The starting design was an antibody Fv that sat mainly on loops and short helical stretches of its target, a peptidase S24/S26A/S26B/S26C domain-containing protein. Nothing was measured at the bench: the structures and all effects on binding were computed.

Target sequence: MDSRILKVKIKGDSMWPTFNDGDVITCEHYDGQSVSVGDLVVFAHPFKSDVTCVKRVKSLTEKGYFVEGDNPDPLASEDSHNFGPVSKDAISAFKKE

Starting design: VH: EVQLVESGGGLVQPGGSLRLSCAASGFTLSKYQIHWVRQAPGKGLEWVAKIFVINGATYYADSVKGRFTISADTSKNTAYLQMNSLRAEDTAVYYCSRRRVKEGGKLPEYWGQGTLVTVSS VL: DIQMTQSPSSLSASVGDRVTITCRASQDINNYLAWYQQKPGKAPKLLIYSASSLQSGVPSRFSGSRSGTDFTLTISSLQPEDFATYYCQQDNSPSPVTFGQGTKVEIK

Co-folded model of the target and the binder:
């Protein structure tokens, strides 16, 4: 299967200072590739069906990837501390770091 | 009004089983973490288990792993703690609590009143 | 597992005193630390979340701070209603949650 490159626009401050609101990052289409701790994943928000998130993988779990925003302010990010691990089925793109 | 009500505590022999319930009212469980925390008489707080209700991810203290199971039934708006192979050191008041760790703390953290479990011959 | 070493285990202080309680984490837990107050026969009450954020409805005499893996709860001017046991709690998921052993504050 050919890898596919995607442009992802960042909204909000959850990845500050790594990314700012409005930044565009280059990701690969996710099709079951190996994703490691420290990589970025793009996924559908578990509670908010029209929201797509970008977060950093903190750890691998049997239920998927435990993800965090880079922003040290705990109020700046909804991530796995709120909704738990993200299933591989919810991931649409990733970026190796 | 948000409430959590624990039930199912009582006296049980070592090696026995008991299921605790945490009935929620005033909110829908599916968006929240539910934790069980216990406190042995005269002792400090000990975390037991948590569940991320939306996806069923569960985490356990080492002292209960393999013996206890946390679960949630969203149709009944209730979380459970199934306790198997009970030991004397499991004797405690068991609290359930609703947590949202990073959503800005705008939603209050809620605790039940606790239910007593006594494991004794 | 992440160990939380809380000190002191108990203290006595007078109304109006500044009280400081500390917790040390055995490893980095970022800001995923909370402080709880518990009075006899009652469920714990959240005071501080995310190391330094004051929970709604909690008096401003309570504050939290962090230096690396060292965390501090401060009561700037102890009041009679602050007689209680205080616990720190870390929740650096997916690691298991742990509490400190508690600090009993007695007012003299």
């Amino acid at each position: 299967m050919d890898s596919r490159i995607l442009k992802v626009k960042i909204k909000g401050d959850s990845m500050w200072p790594t990314f700012n609101d409005g930044d565009v990052i280059t990701c690969e289409h996710y099709d079951g590739q190996s994703v490691s701790v420290g990589d970025l994943v793009v996924f559908a928000h578990p509670f908010k069906s029209d929201v797509t998130c970008v977060k950093r993988v903190k750890s691998l779990t049997e239920k998927g990837y435990f993800v965090e925003g880079d922003n040290p302010d705990p109020l700046a990010s909804e991530d796995s501390h709120n909704f738990g691990p993200v299933s591989k089925d919810a991931i649409s793109a990733f970026k190796k770091e | 009004e948000v409430q959590l009500v624990e039930s199912g505590g009582g006296l049980v022999q070592p090696g026995g089983s008991l299921r605790l319930s945490c009935a929620a009212s005033g909110f829908t469980l599916s968006k929240y973490q539910i934790h069980w925390v216990r406190q042995a008489p005269g002792k400090g707080l000990e975390w037991v288990a948590k569940i991320f209700v939306i996806n069923g991810a569960t985490y356990y203290a080492d002292s209960v792993k393999g013996r206890f199971t946390i679960s949630a039934d969203t149709s009944k708006n209730t979380a459970y703690l199934q306790m198997n192979s009970l030991r004397a050191e499991d004797t405690a008041v068991y609290y359930c609590s609703r947590r949202r760790v990073k959503e800005g703390g705008k939603l209050p953290e809620y605790w039940g009143q606790g239910t007593l479990v006594t494991v004794s011959s | 597992d992440i160990q939380m070493t809380q000190s002191p285990s108990s203290l006595s202080a007078s109304v109006g005193d500044r009280v400081t309680i500390t917790c040390r984490a055995s490893q980095d837990i970022n800001n995923y630390l909370a402080w709880y107050q518990q009075k006899p026969g009652k469920a714990p009450k959240l005071l501080i979340y995310s190391a330094s954020s004051l929970q709604s409805g909690v008096p401003s005499r309570f504050s939290g701070s962090r230096s690396g893996t060292d965390f501090t709860l401060t009561i700037s001017s102890l009041q009679p209603e602050d007689f209680a046991t205080y616990y720190c709690q870390q929740d650096n998921s997916p690691s298991p949650v742990t509490f400190g052993q508690g600090t009993k504050v007695e007012i003299k």

Residues are numbered sequentially along each chain, not by an antibody scheme. The heavy chain covered target Phe47 and the stretch from His81 to Pro85, while the light chain reached target Pro74, His81 and the strand residues Lys58, Phe66 and Glu68. Each variant was made from the best design so far, called the parent.

The first variant had valine in place of light Ser93, a CDR-L3 residue that lay against target Phe66 and hydrogen-bonded through its backbone to target Lys58. It came out level in the prediction and was not kept. Valine held the Phe66 contact without the hydrogen bond, a loss perhaps offset by new packing of light Tyr32 against target Glu68.

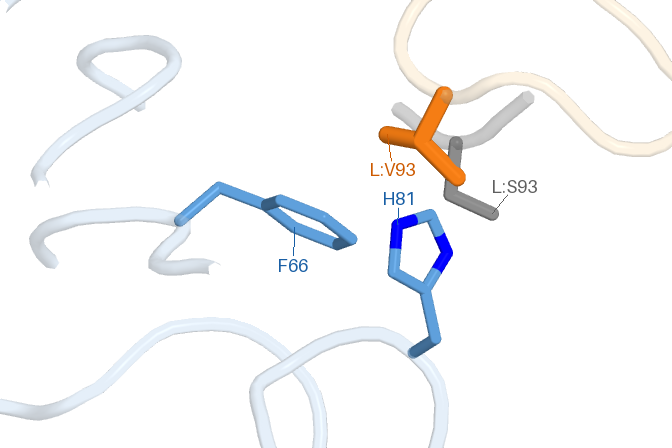
Valine (orange) in place of light Ser93 (gray), with target Phe66 and His81 in blue. Here and below, any dashes link polar atoms that lie close in one sampled model; the text counts only contacts that most of the models share.

Next, the heavy chain received threonine in place of Lys31, leucine in place of Gln33, phenylalanine in place of Asn55 and serine in place of Lys102. Lys31 had touched target Phe47, Gln33 and Asn55 had hydrogen-bonded to the target backbone, and Lys102 had formed a salt bridge with target Asp79. The combination was computed to be highly unfavorable and could not be placed reliably. Losing several polar anchors at once may explain this.

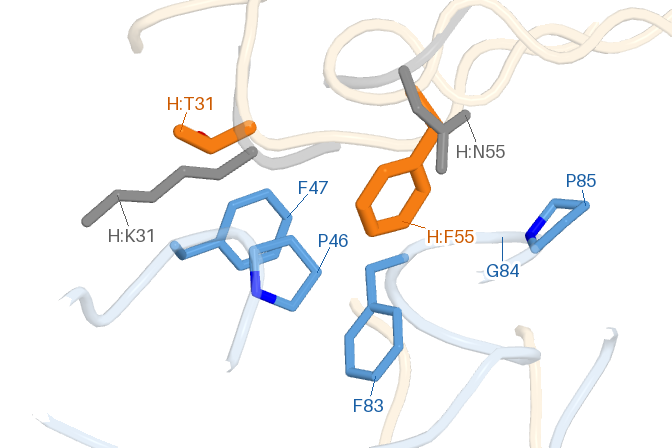
Phenylalanine in place of heavy Asn55 and threonine in place of heavy Lys31, overlaid on the parent's pose near target Phe47 and Phe83 to Pro85.

Phenylalanine in place of heavy Lys102 changed the CDR-H3 residue that paired with target Asp79 and touched Pro74 and Asn82. This variant was superior by the score and became the parent. The ring met target Phe47, heavy Gln33 gained a hydrogen bond to the backbone of target Asn82, and heavy Glu103 no longer sat near the like charge of target Glu78. Together these apparently outweighed the salt bridge.

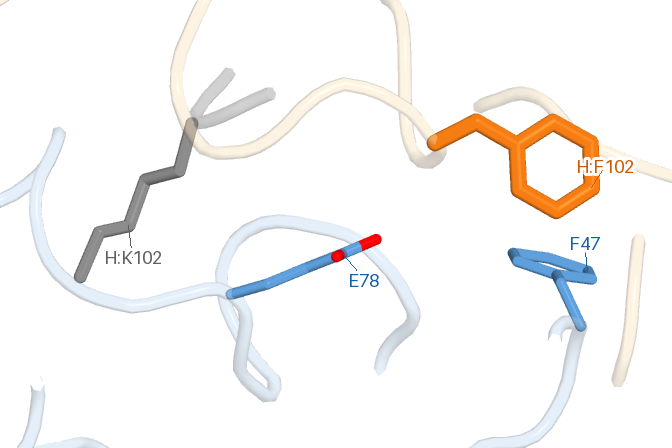
Phenylalanine in place of heavy Lys102 near target Phe47 and Glu78, with the old binder overlaid on the new pose.

Another variant combined leucine in place of heavy Ile54, glutamine in place of heavy Asn55, histidine in place of light Asn30 and glycine in place of light Asn31. On the target, Ile54 had touched Phe47, Asn55 had bonded to the backbone of Phe83 and Pro85, and Asn30 had grazed Pro72; Asn31 had bonded to the Pro72 backbone and rested on Pro74. The set came out ahead in the prediction and was carried forward. Leucine stayed on Phe47, glutamine kept the hydrogen bonds while adding packing against target Gly84 and Pro85, and the new light residues made only faint contact. Glutamine's extra reach may have helped, but no change was tested alone.

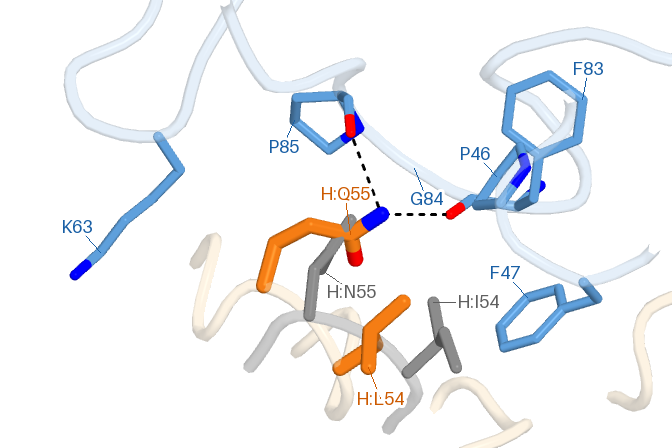
Glutamine in place of heavy Asn55 and leucine in place of heavy Ile54, with target Phe47, Lys63 and Phe83 to Pro85.

Then came phenylalanine in place of heavy Ser30, tyrosine in place of heavy Leu54, tryptophan in place of heavy Ala57 and arginine in place of light Ser93. Ser30 and Leu54 had lain by target Phe47, Ala57 against target Lys63 and Pro85, and Ser93 against target Lys58 and Phe66. By the score, the variant was far inferior. No dependable complex emerged, possibly because the larger side chains crowded the interface.

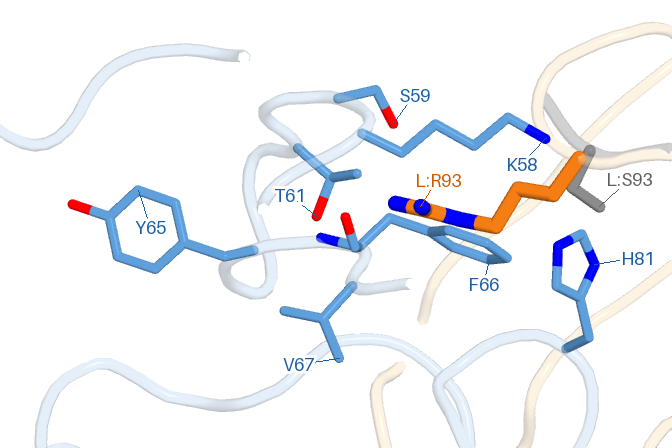
Arginine in place of light Ser93, overlaid on the parent's pose near target Lys58, Ser59 and Phe66.

Glutamate was tried in place of heavy Phe52, whose CDR-H2 ring rested on target Phe66, Phe83, Gly84 and Pro85. The variant fell far behind in the prediction, and its position was uncertain. A charge was probably costly to bury against this largely nonpolar patch.

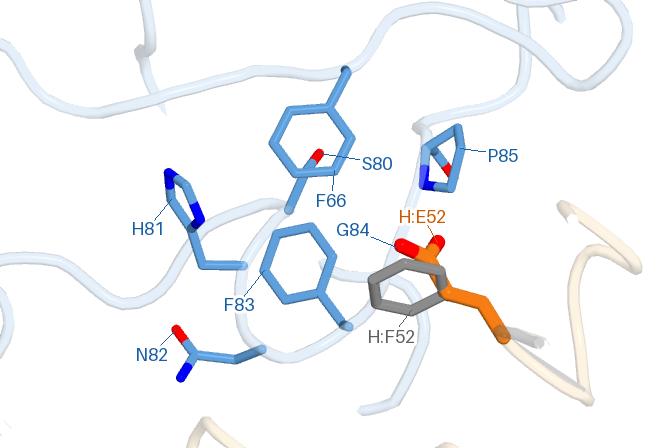
Glutamate in place of heavy Phe52, overlaid on the parent's pose near target Phe66 and Ser80 to Pro85.

Aspartate in place of heavy Phe52 offered the same patch a shorter acid. It too was computed to be strongly unfavorable, with no trustworthy placement. Like glutamate, it presumably could not replace the ring's broad packing surface.

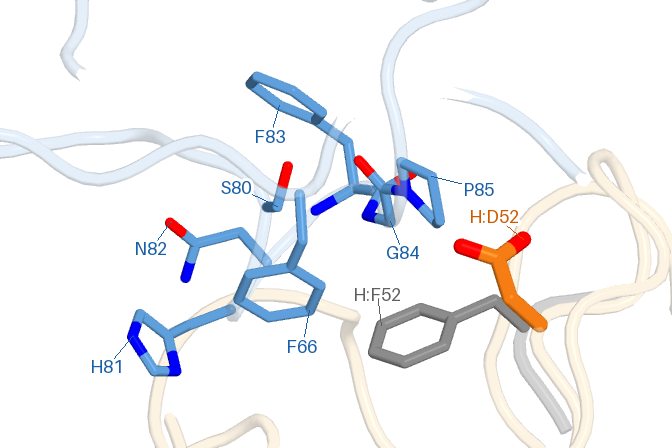
Aspartate in place of heavy Phe52, overlaid on the parent's pose near target Phe66 and Ser80 to Pro85.

Asparagine in place of heavy Gly105 altered a CDR-H3 position with no consistent target contact. The score was essentially unmoved, and the parent stood. Asparagine only brushed target Leu75, probably too lightly to matter.

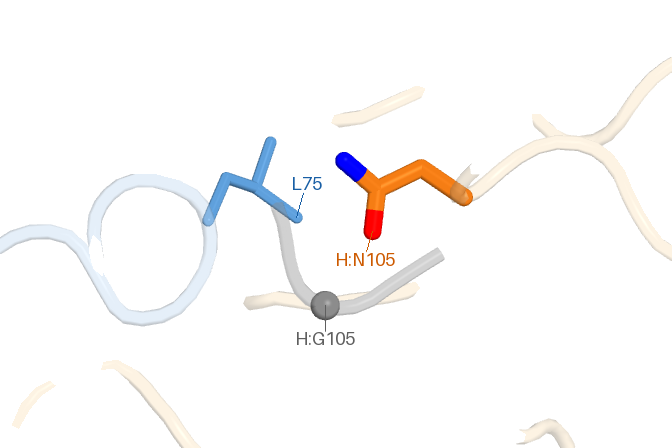
Asparagine in place of heavy Gly105 near target Leu75, with the old binder overlaid on the new pose.

Tyrosine went in place of heavy Phe102, which in the current parent just grazed target Glu78 and Asn82. The change was computed to be neutral, and phenylalanine stayed. Tyrosine packed more closely against both residues, so the contacts alone did not explain the tie.

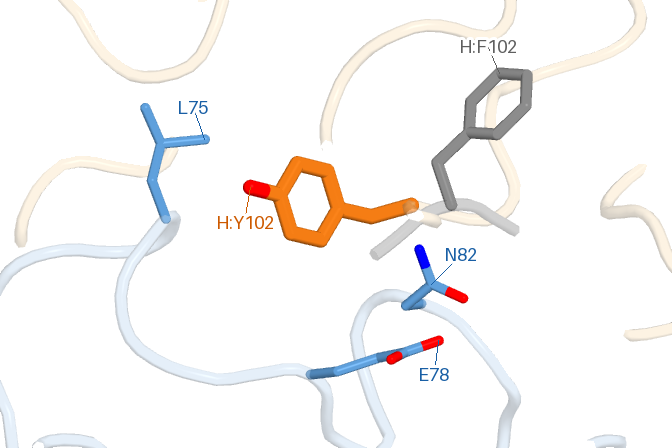
Tyrosine in place of heavy Phe102, with target Leu75, Glu78 and Asn82.

Serine in place of heavy Gly105 revisited the position that stood clear of the target. It drew level with the parent in the prediction and was set aside. Serine found no lasting partner either, suggesting that this position contributed little to the interface.

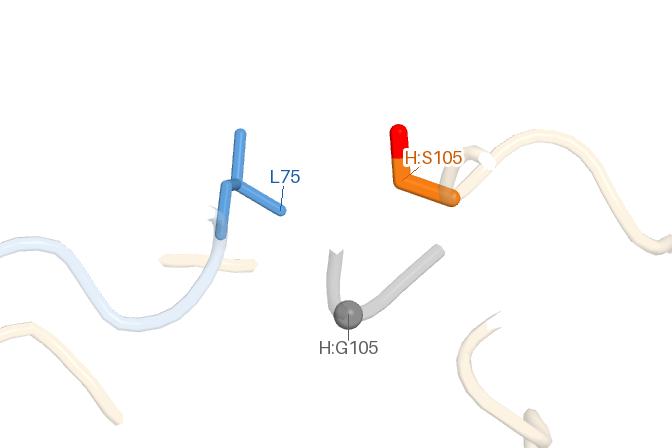
Serine in place of heavy Gly105 near target Leu75, with the old binder overlaid on the new pose.

In CDR-L3, tyrosine was put in place of light Asn92, which had hydrogen-bonded to target Lys58. The variant came out far ahead in the prediction and became the parent. Tyrosine hydrogen-bonded to target Lys58 and Glu68 and packed against both and His81. Elsewhere, the backbone of heavy Arg100 bonded to target Asn82, heavy Leu107 met target Leu75, and light Pro94 regained target Phe66. A ring with a polar tip likely suited this site by filling space while satisfying charged neighbors.

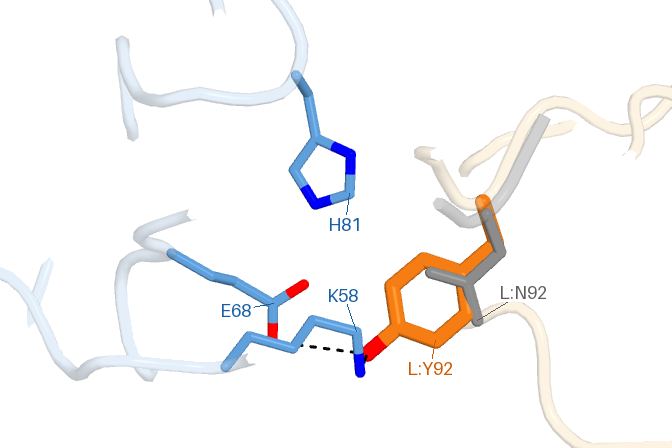
Tyrosine in place of light Asn92, with target Lys58, Glu68 and His81.

Asparagine in place of heavy Phe52 brought a neutral amide to the ring's seat on target Phe66 and Phe83 to Pro85. It was far inferior by the score and gave no reliable arrangement. Charge alone therefore could not account for the results at this position; the shared cause was more likely loss of the large nonpolar ring.

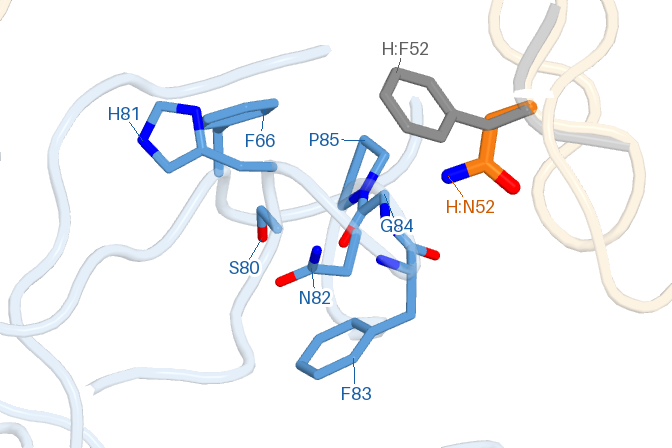
Asparagine in place of heavy Phe52, overlaid on the parent's pose near target Phe66 and Ser80 to Pro85.

Tryptophan in place of light Tyr92 exchanged the ring that engaged target Lys58, Glu68 and His81. This was computed to be unfavorable, and tyrosine stayed. Only a hydrogen bond from the residue's backbone to Lys58 was left, suggesting that the bulkier ring, with no hydroxyl, could not settle in the same way.

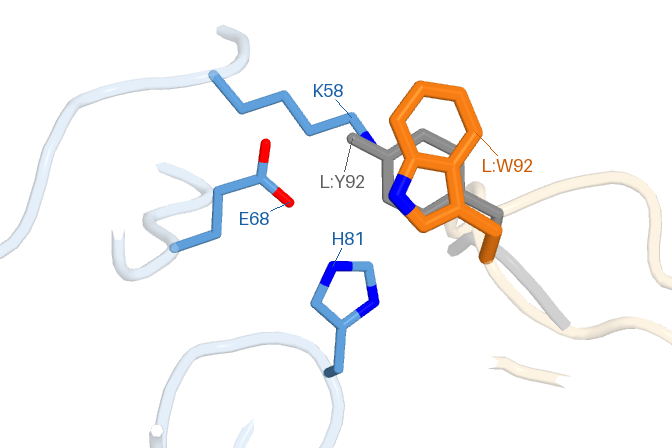
Tryptophan in place of light Tyr92, with target Lys58, Glu68 and His81.

In CDR-H1, tryptophan went in place of heavy Lys31, which lay against target Phe47. The prediction put it far behind the parent. Tryptophan still touched Phe47, but heavy Phe52 lost target Pro85 and light Pro94 lost target Phe66. The added bulk may have shifted the whole Fv.

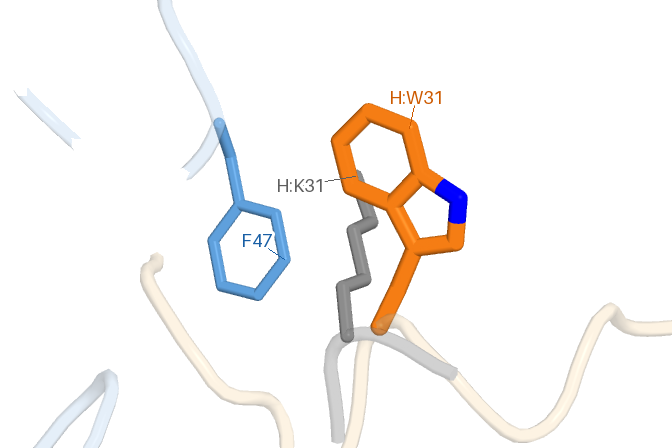
Tryptophan in place of heavy Lys31, with target Phe47.

A further variant carried isoleucine in place of heavy Leu107, asparagine in place of light Gly31, asparagine in place of light Tyr49 and phenylalanine in place of light Tyr92. Leu107 and the framework residue Tyr49 had touched target Leu75, Gly31 had skimmed target Pro72 and Pro74, and Tyr92 had held target Lys58, Glu68 and His81. The set proved far inferior by the score. Light Asn31 packed against Pro74, but both of those Leu75 contacts vanished, and light Phe92 kept only packing with Lys58. The heavy Arg100 bond to target Asn82 and the light Pro94 contact with target Phe66 also went. Any of these losses could have contributed.

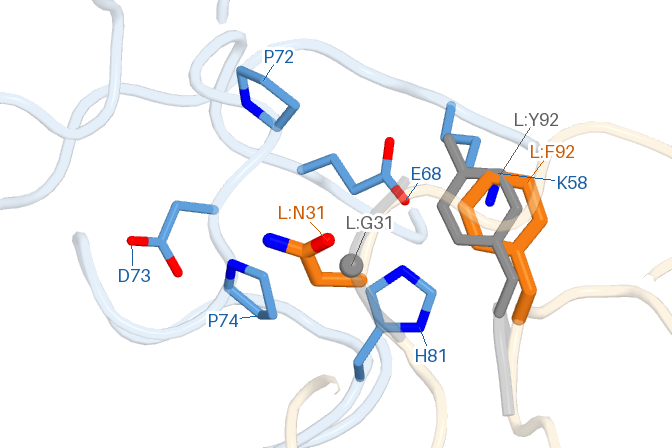
Phenylalanine in place of light Tyr92 and asparagine in place of light Gly31, with target Lys58, Glu68, Pro72 to Pro74 and His81.

Serine was then put in place of heavy Ala57, light Tyr32 and light Asp91, with arginine in place of light Ser93. On the target, Ala57 had touched Lys63 and Pro85, Tyr32 had covered Pro74 and His81, Asp91 had grazed His81, and Ser93 had met Phe66. The variant was computed to be very unfavorable, and its placement was unresolved. Loss of the tyrosine ring or crowding by arginine was plausible, but the effects could not be separated.

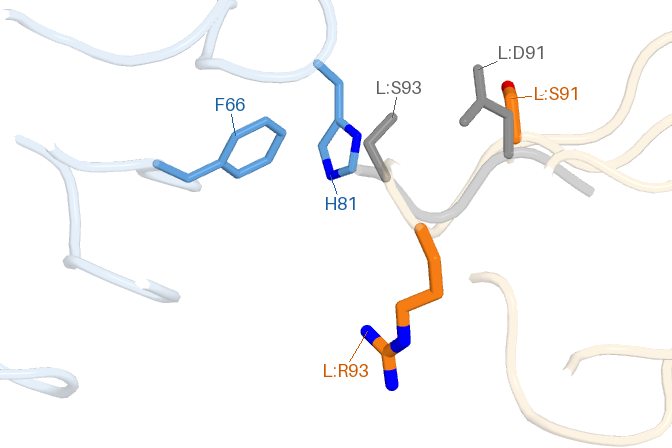
Arginine in place of light Ser93 and serine in place of light Asp91, overlaid on the parent's pose near target Phe66 and His81.

Valine in place of light Tyr92 set a small branched side chain where the ring had met target Lys58, Glu68 and His81. It came out far behind in the prediction. Valine scarcely reached His81, and although heavy Val101 gained target Phe47, heavy-chain contacts with target Phe66, Leu75 and Asn82 were lost. Valine probably lacked both the reach and the polar tip for this site.

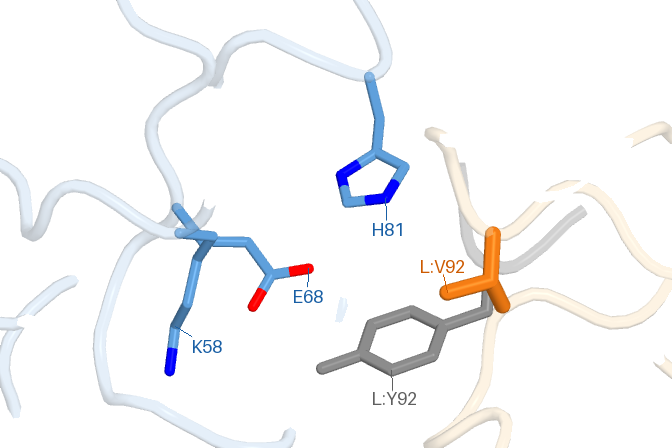
Valine in place of light Tyr92, with target Lys58, Glu68 and His81.

The best design overall was thus the parent with heavy Leu54, Gln55 and Phe102 and light His30, Gly31 and Tyr92, far superior to the start by the score.

Final design: VH: EVQLVESGGGLVQPGGSLRLSCAASGFTLSKYQIHWVRQAPGKGLEWVAKIFVLQGATYYADSVKGRFTISADTSKNTAYLQMNSLRAEDTAVYYCSRRRVFEGGKLPEYWGQGTLVTVSS VL: DIQMTQSPSSLSASVGDRVTITCRASQDIHGYLAWYQQKPGKAPKLLIYSASSLQSGVPSRFSGSRSGTDFTLTISSLQPEDFATYYCQQDYSPSPVTFGQGTKVEIK

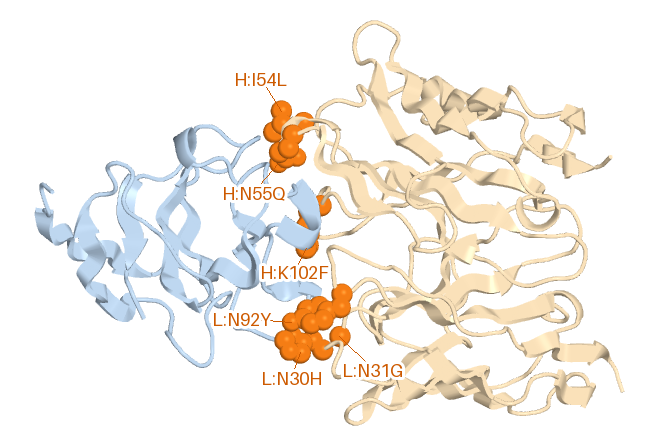
The final complex, with the target pale blue, the binder pale orange and the side chains that differ from the start as orange spheres.

Against this target, the predictions favored two aromatic anchors: phenylalanine at heavy 52, lying on target Phe66 and Phe83 to Pro85, and tyrosine at light 92, bonding to target Lys58 and Glu68 beside His81. At heavy 102 they preferred phenylalanine to lysine, with tyrosine doing about as well. In support, the amides of heavy Gln33 and Gln55 bonded to the target backbone, heavy Lys31 and Leu54 covered target Phe47, and heavy Leu107 and light Tyr32 and Tyr49 packed around target Pro74 and Leu75, though most of these were never varied alone. The changes at heavy 105 gained nothing. The predictions disfavored acidic or small polar residues at heavy 52, valine or tryptophan at light 92, tryptophan at heavy 31, and combinations that stripped away supporting contacts or added several bulky side chains at once.